# Fitting a minibinder to an Aliidongia NTP pyrophosphohydrolase

The surface this binder covers is made of a helix, parts of neighbouring strands and nearby loops, with hydrophobic side chains set among charged ones. It belongs to an NTP pyrophosphohydrolase from Aliidongia, and the binder is a helical protein of 68 residues.

Target sequence: MAEIASHRPPLLESGVLAYRLDRRGEPRVLVLTTAKTGRWGIPKGRVEPQFGFAENAAREAFEEAGVLGEVAPVASGCYRTMKRVHAVETMIEVWVYLMKVTEVLKEFPEKGRREVKWVSADEAAELLREPLLAKLCHDLPERTKSVA

Starting binder: MINLLKYFGEDELIELIEKFAKKMGSKAAEKILKKSKNKKDVIKRFEKKYSKVNEKFLIKWFKKLLKE

Every structure and binding effect here is computed; none has been measured. Each round compares one binder mutation with the reference, the best design so far.

## Round 1: W61K

Does W61K weaken or strengthen binding to the target?

Prediction: It weakens binding. In helix 4 of the starting binder, W61 rests against the target's F62 and P109. With lysine there, no reliable pose emerges. Either the lost ring or the added positive charge could be responsible, and we keep the starting design.

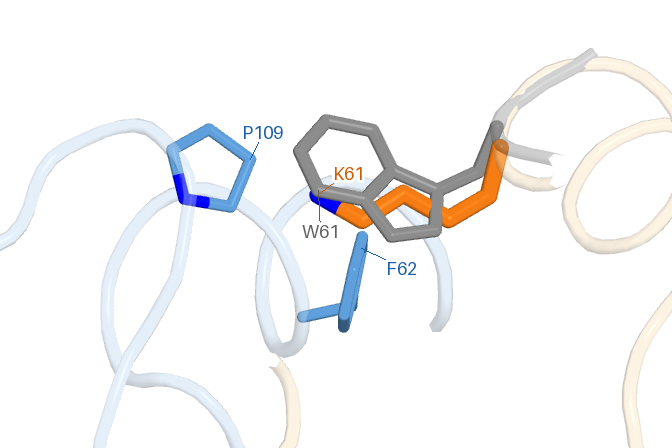
W61K laid onto the earlier pose near target F62 and P109, with the old side chain gray, the new one orange and target residues blue. These views use one predicted model apiece and draw its polar contacts as dashes; the text counts only contacts that most of the models share.

## Round 2: S26F

How would binding shift if the binder took on S26F?

Prediction: It would likely weaken. S26, in a binder loop, hydrogen-bonds to the target's E103. Phenylalanine is much bulkier and cannot make that bond, which may be why the model finds no convincing placement. Serine stays.

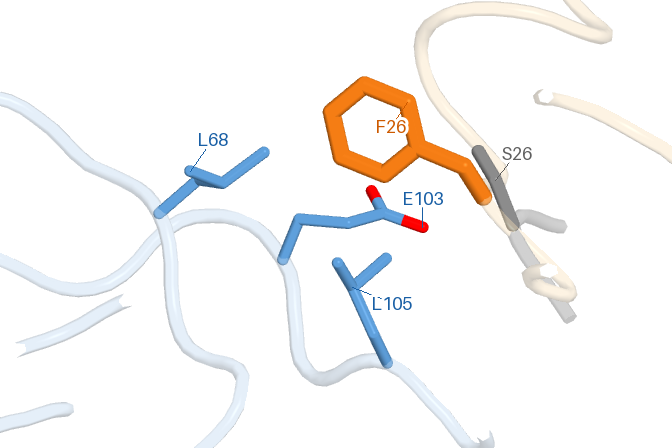
S26F beside target L68, E103 and L105.

## Round 3: K52N

Is the K52N variant a weaker or stronger partner for the target?

Prediction: Apparently neither. K52, in helix 4, leans on the target's E70, while asparagine makes no lasting contact. Elsewhere, binder N54 picks up target F51, and binder F57 loses target A58. The contact with E70 seems dispensable, and the reference is unchanged.

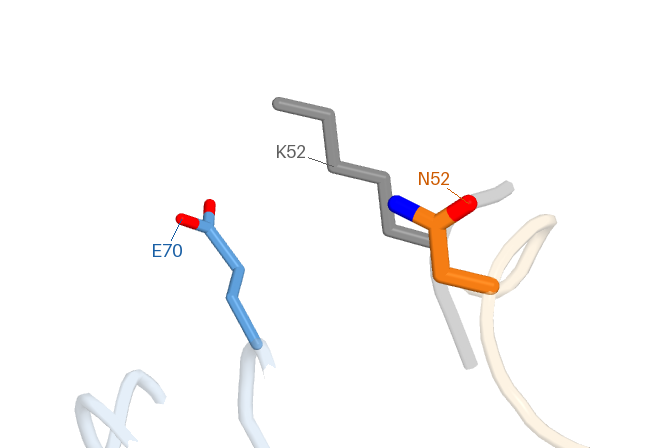
K52N near target E70.

## Round 4: F57Y

Does F57Y weaken or strengthen the binder's association with the target?

Prediction: It weakens it. F57, in helix 4, nestles among the target's F51, A58, R59, F62 and L68. Tyrosine adds only a hydroxyl, yet the variant has no dependable pose. This largely hydrophobic patch may lack the room or a partner for a polar tip, so the mutation is dropped.

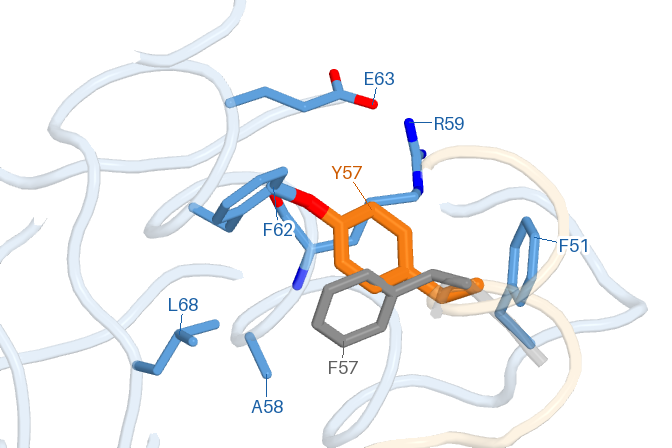
F57Y among target F51, A58, R59, F62, E63 and L68.

## Round 5: A28M

Is A28M harmful or helpful to the complex?

Prediction: Neither; it is roughly neutral. A28, in helix 2, hydrogen-bonds through its backbone to the target's E103, whereas methionine lies against that residue. A nonpolar side chain probably has little to gain beside a carboxylate. We keep alanine.

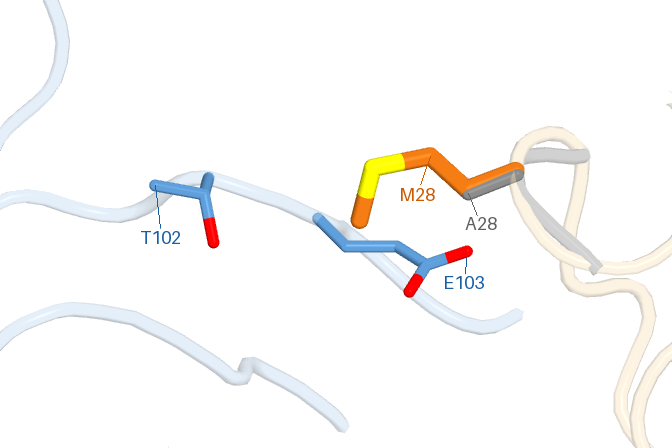
A28M beside target T102 and E103.

## Round 6: W61E

How does W61E alter the way the binder recognises the target?

Prediction: Recognition improves. Glutamate keeps tryptophan's contact with target F62, gives up P109 and sits near the like-charged E63. Binder F57 also loses target F51. These contacts do not explain the gain. Since lysine fares worse here, charge may matter more than the ring does, perhaps because the target's R59 is in the neighbourhood. W61E enters the reference.

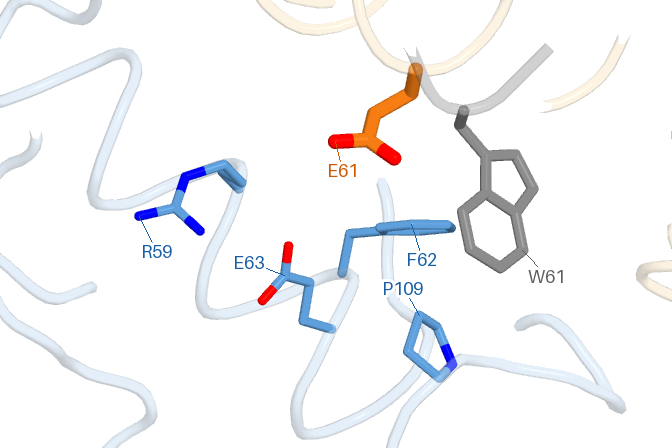
W61E with target R59, F62, E63 and P109.

## Round 7: S26L

Does S26L weaken or strengthen binding?

Prediction: It weakens binding greatly. Leucine removes the hydroxyl that bonds to target E103, and the binder no longer settles into a clear pose. As with phenylalanine, a larger, nonpolar side chain seems a poor fit for this loop. It is discarded.

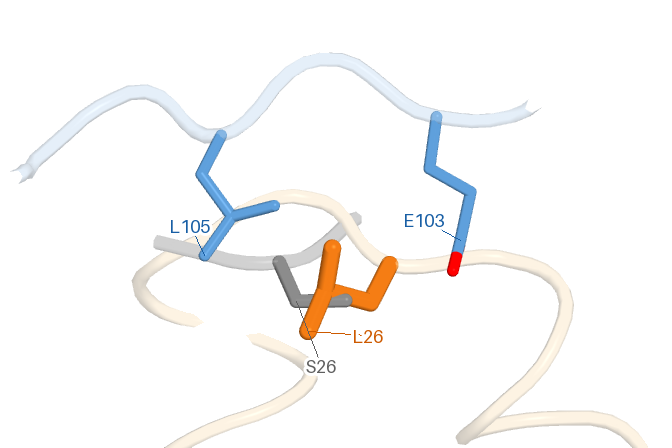
S26L next to target E103 and L105.

## Round 8: K23I

How would binding shift with K23I?

Prediction: It would likely weaken. Position 23, in helix 1, only grazes the target's E107 with either side chain, so the contacts offer no explanation. Lysine might supply a longer-range attraction to that glutamate, or simply suit the helix better. K23 remains.

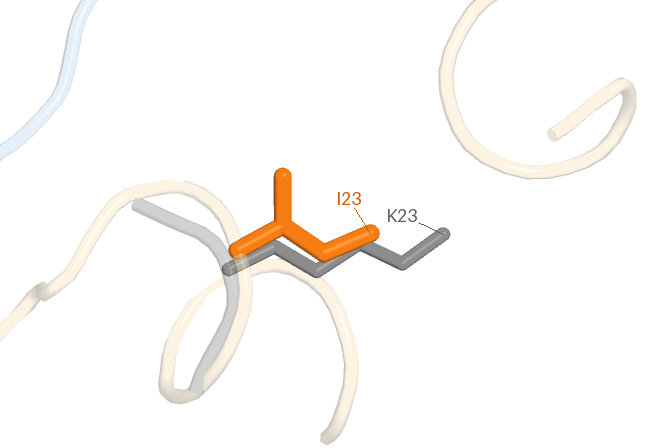
K23I, with no target residue close enough to be drawn.

## Round 9: F57R

Is the F57R variant a weaker or stronger partner?

Prediction: Much weaker, it appears. In the reference, F57 contacts target R59, F62 and L68. The binder shifts with arginine, which keeps F62 and forms a salt bridge with target E63. That bridge evidently does not make up for putting a charge on a hydrophobic patch. The reference stands.

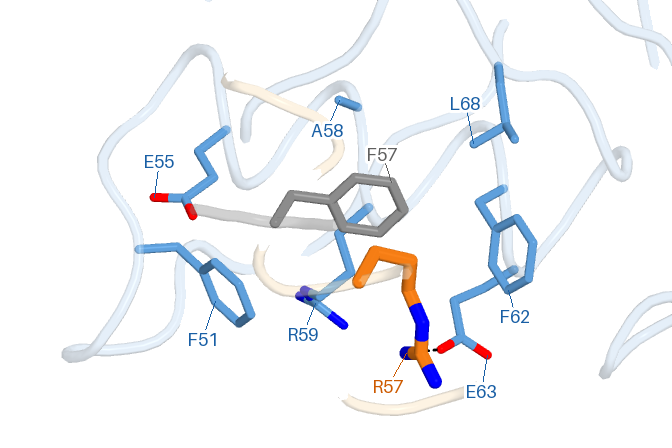
F57R among target F51, E55, A58, R59, F62, E63 and L68.

## Round 10: K56N

Does K56N weaken or strengthen the association?

Prediction: It weakens it. From helix 4, K56 hydrogen-bonds to the backbone of target Q50 and lies along E55. Asparagine loses the bond and just brushes E55. Lysine's reach and positive charge both plausibly suit this acidic spot, and we retain it.

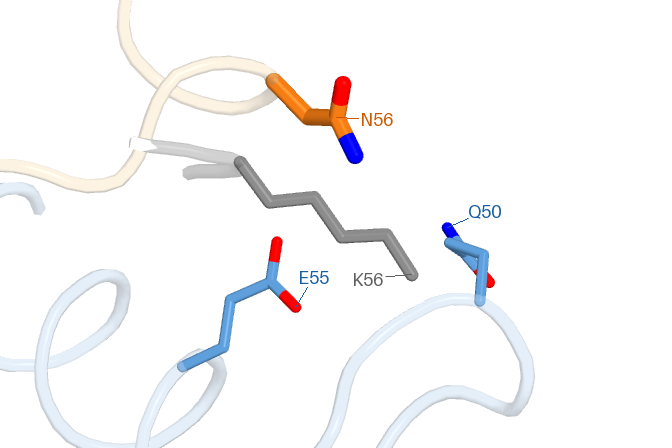
K56N near target Q50 and E55.

## Round 11: S26T

Is S26T harmful or helpful to the complex?

Prediction: Very harmful. Threonine has a hydroxyl that could in principle replace serine's bond to target E103, yet no trustworthy pose results. A hydroxyl alone is apparently not enough. Every replacement tried here is larger than serine, suggesting tight space or a loop shape that depends on it. S26 is kept.

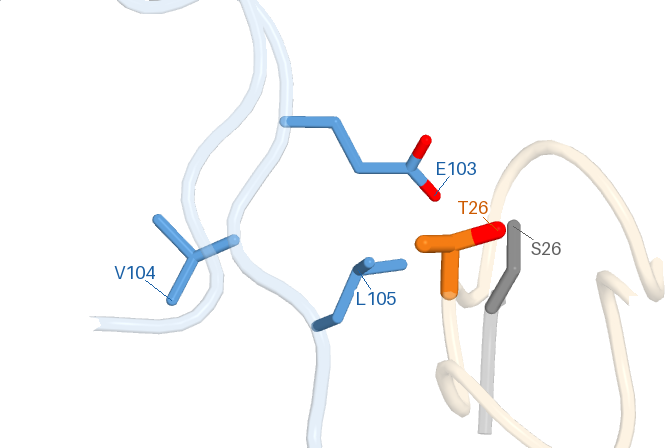
S26T laid onto the earlier pose, beside target E103, V104 and L105.

## Round 12: K52R

How does K52R alter recognition of the target?

Prediction: Recognition is about the same, although the binder moves. Where lysine touches target E70, arginine lies against E55, A58 and R59, forming a salt bridge with E55 and a hydrogen bond to the backbone of G69.

The binder's S51, V53 and F57 gain contacts with target R59, F62 and E107, respectively. Meanwhile, binder F20 loses target L105, and binder M24 loses both F62 and its backbone bond to K106. Gains and losses seem to cancel, so the mutation is not adopted.

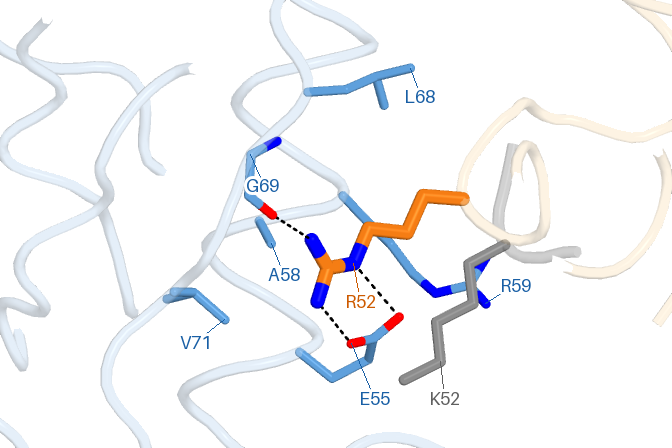
K52R with the old binder laid onto the new pose, near target E55, A58, R59, L68, G69 and V71.

## Round 13: K27N

Does K27N weaken or strengthen binding?

Prediction: Neither; it holds steady. K27, in helix 2, sits close to another positive charge, the target's K106. Asparagine replaces that pairing with a hydrogen bond to K106. The chemistry looks more compatible but brings no clear gain, so the reference keeps lysine.

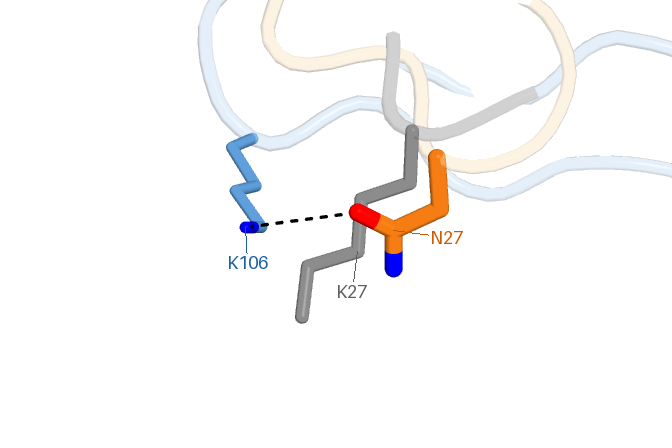
K27N beside target K106.

## Round 14: F57K

How would binding shift if the binder took on F57K?

Prediction: It would likely weaken sharply. Lysine replaces the ring that touches target R59, F62 and L68, and the model cannot place the binder with any certainty. Together with arginine, this suggests that a positive charge is unwelcome on a nonpolar patch bordered by R59. The mutation is set aside.

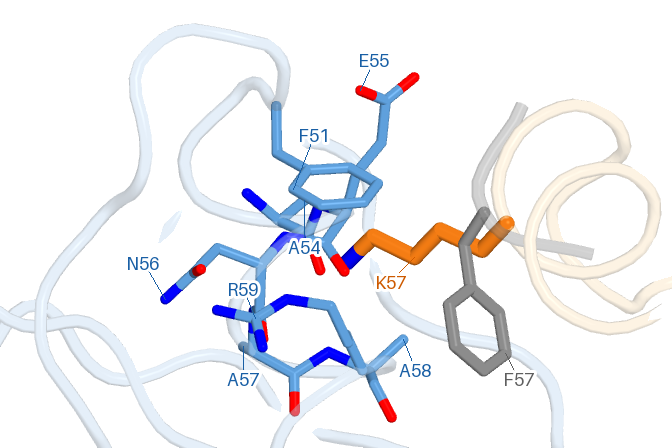
F57K laid onto the earlier pose, near target F51, E55, A58 and R59.

## Round 15: F57L

Is the F57L variant a weaker or stronger partner?

Prediction: Stronger, it appears. Leucine keeps phenylalanine's contacts with target R59 and F62 but not L68, which binder Y50 also loses. Those losses do not account for an improvement. Still, leucine is the only wholly nonpolar replacement tried here, so the site seems to need hydrophobicity rather than a ring. F57L joins W61E in the reference.

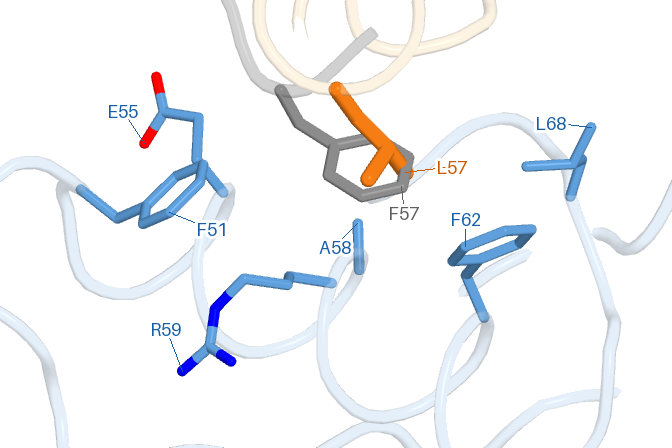
F57L among target F51, E55, A58, R59, F62 and L68.

## Round 16: K27D

Does K27D weaken or strengthen the association?

Prediction: It strengthens it. Aspartate turns the like-charge pairing with target K106 into a salt bridge. Position 27 loses its backbone hydrogen bond to target E103, while binder Y50 regains target L68. Since uncharged asparagine makes little difference, the opposite charge is the likely source of the gain. K27D is carried forward.

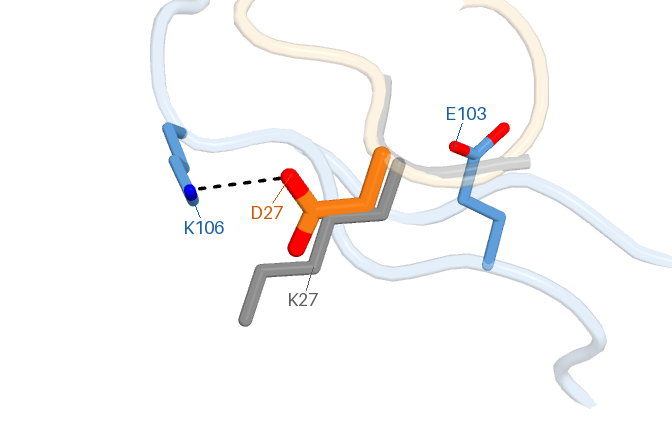
K27D with target E103 and K106.

## Round 17: M24Y

Is M24Y harmful or helpful to the complex?

Prediction: Very helpful. M24, in helix 1, touches target F62 and L105 and makes backbone-to-backbone hydrogen bonds with K106 and E107. Tyrosine keeps all of these and extends its packing to E107, F108 and P109. Its broad ring probably covers this loop more fully.

Binder V53 also gains target A54, E55 and A58. Binder F20 loses target L105, A28 loses its backbone bond to target E103, and Y50 stops packing against E103 while still hydrogen-bonding to it. M24Y enters the reference.

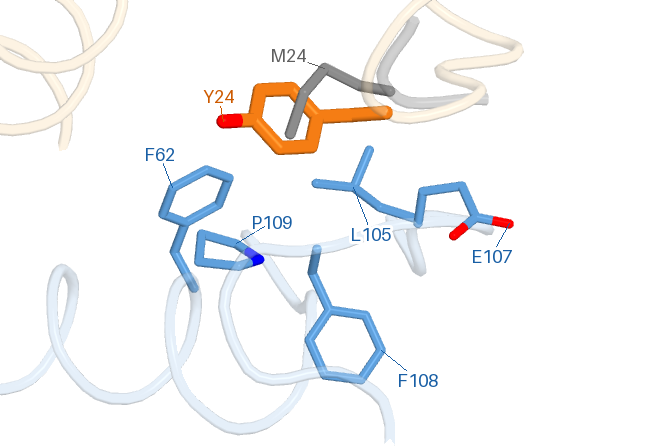
M24Y against target F62, L105, E107, F108 and P109.

## The resulting design

The best design overall combines M24Y, K27D, F57L and W61E. It is predicted to bind far better than the starting binder, with a well-defined modelled interface.

Final binder: MINLLKYFGEDELIELIEKFAKKYGSDAAEKILKKSKNKKDVIKRFEKKYSKVNEKLLIKEFKKLLKE

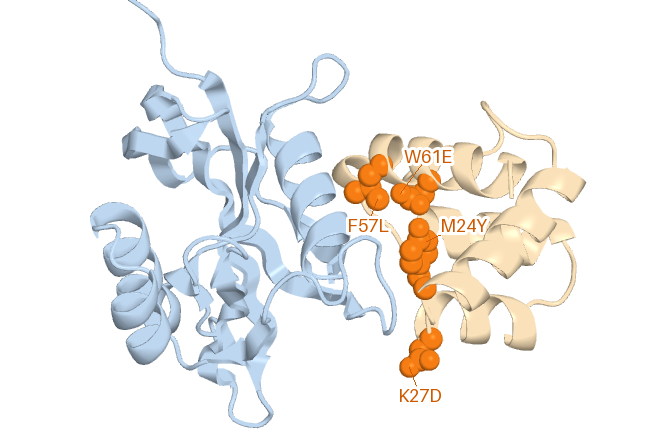
The whole final complex, with the target pale blue, the binder pale orange and the side chains that differ from the start as orange spheres.

## What this target wants

The predictions favor nonpolar packing on either side of the target's F62. At binder position 24, tyrosine spans F62 and the loop from L105 to P109, anchored by backbone hydrogen bonds. At position 57, leucine meets target A58, R59, F62 and L68 in the final model, with binder V53 covering more of the same target helix.

Around that core, they favor specific polar partners: serine at 26 for target E103, which binder Y50 also engages; aspartate at 27 for target K106; and lysine at 56 for target E55 and the Q50 backbone. Glutamate at 61 and lysine at 23 are preferred for less clear reasons. Positions 28 and 52 tolerate the substitutions tried, without benefit.

The predictions argue against anything larger than serine at 26, a hydroxyl or positive charge at 57, lysine at 61, isoleucine at 23 and shortening K56 to asparagine.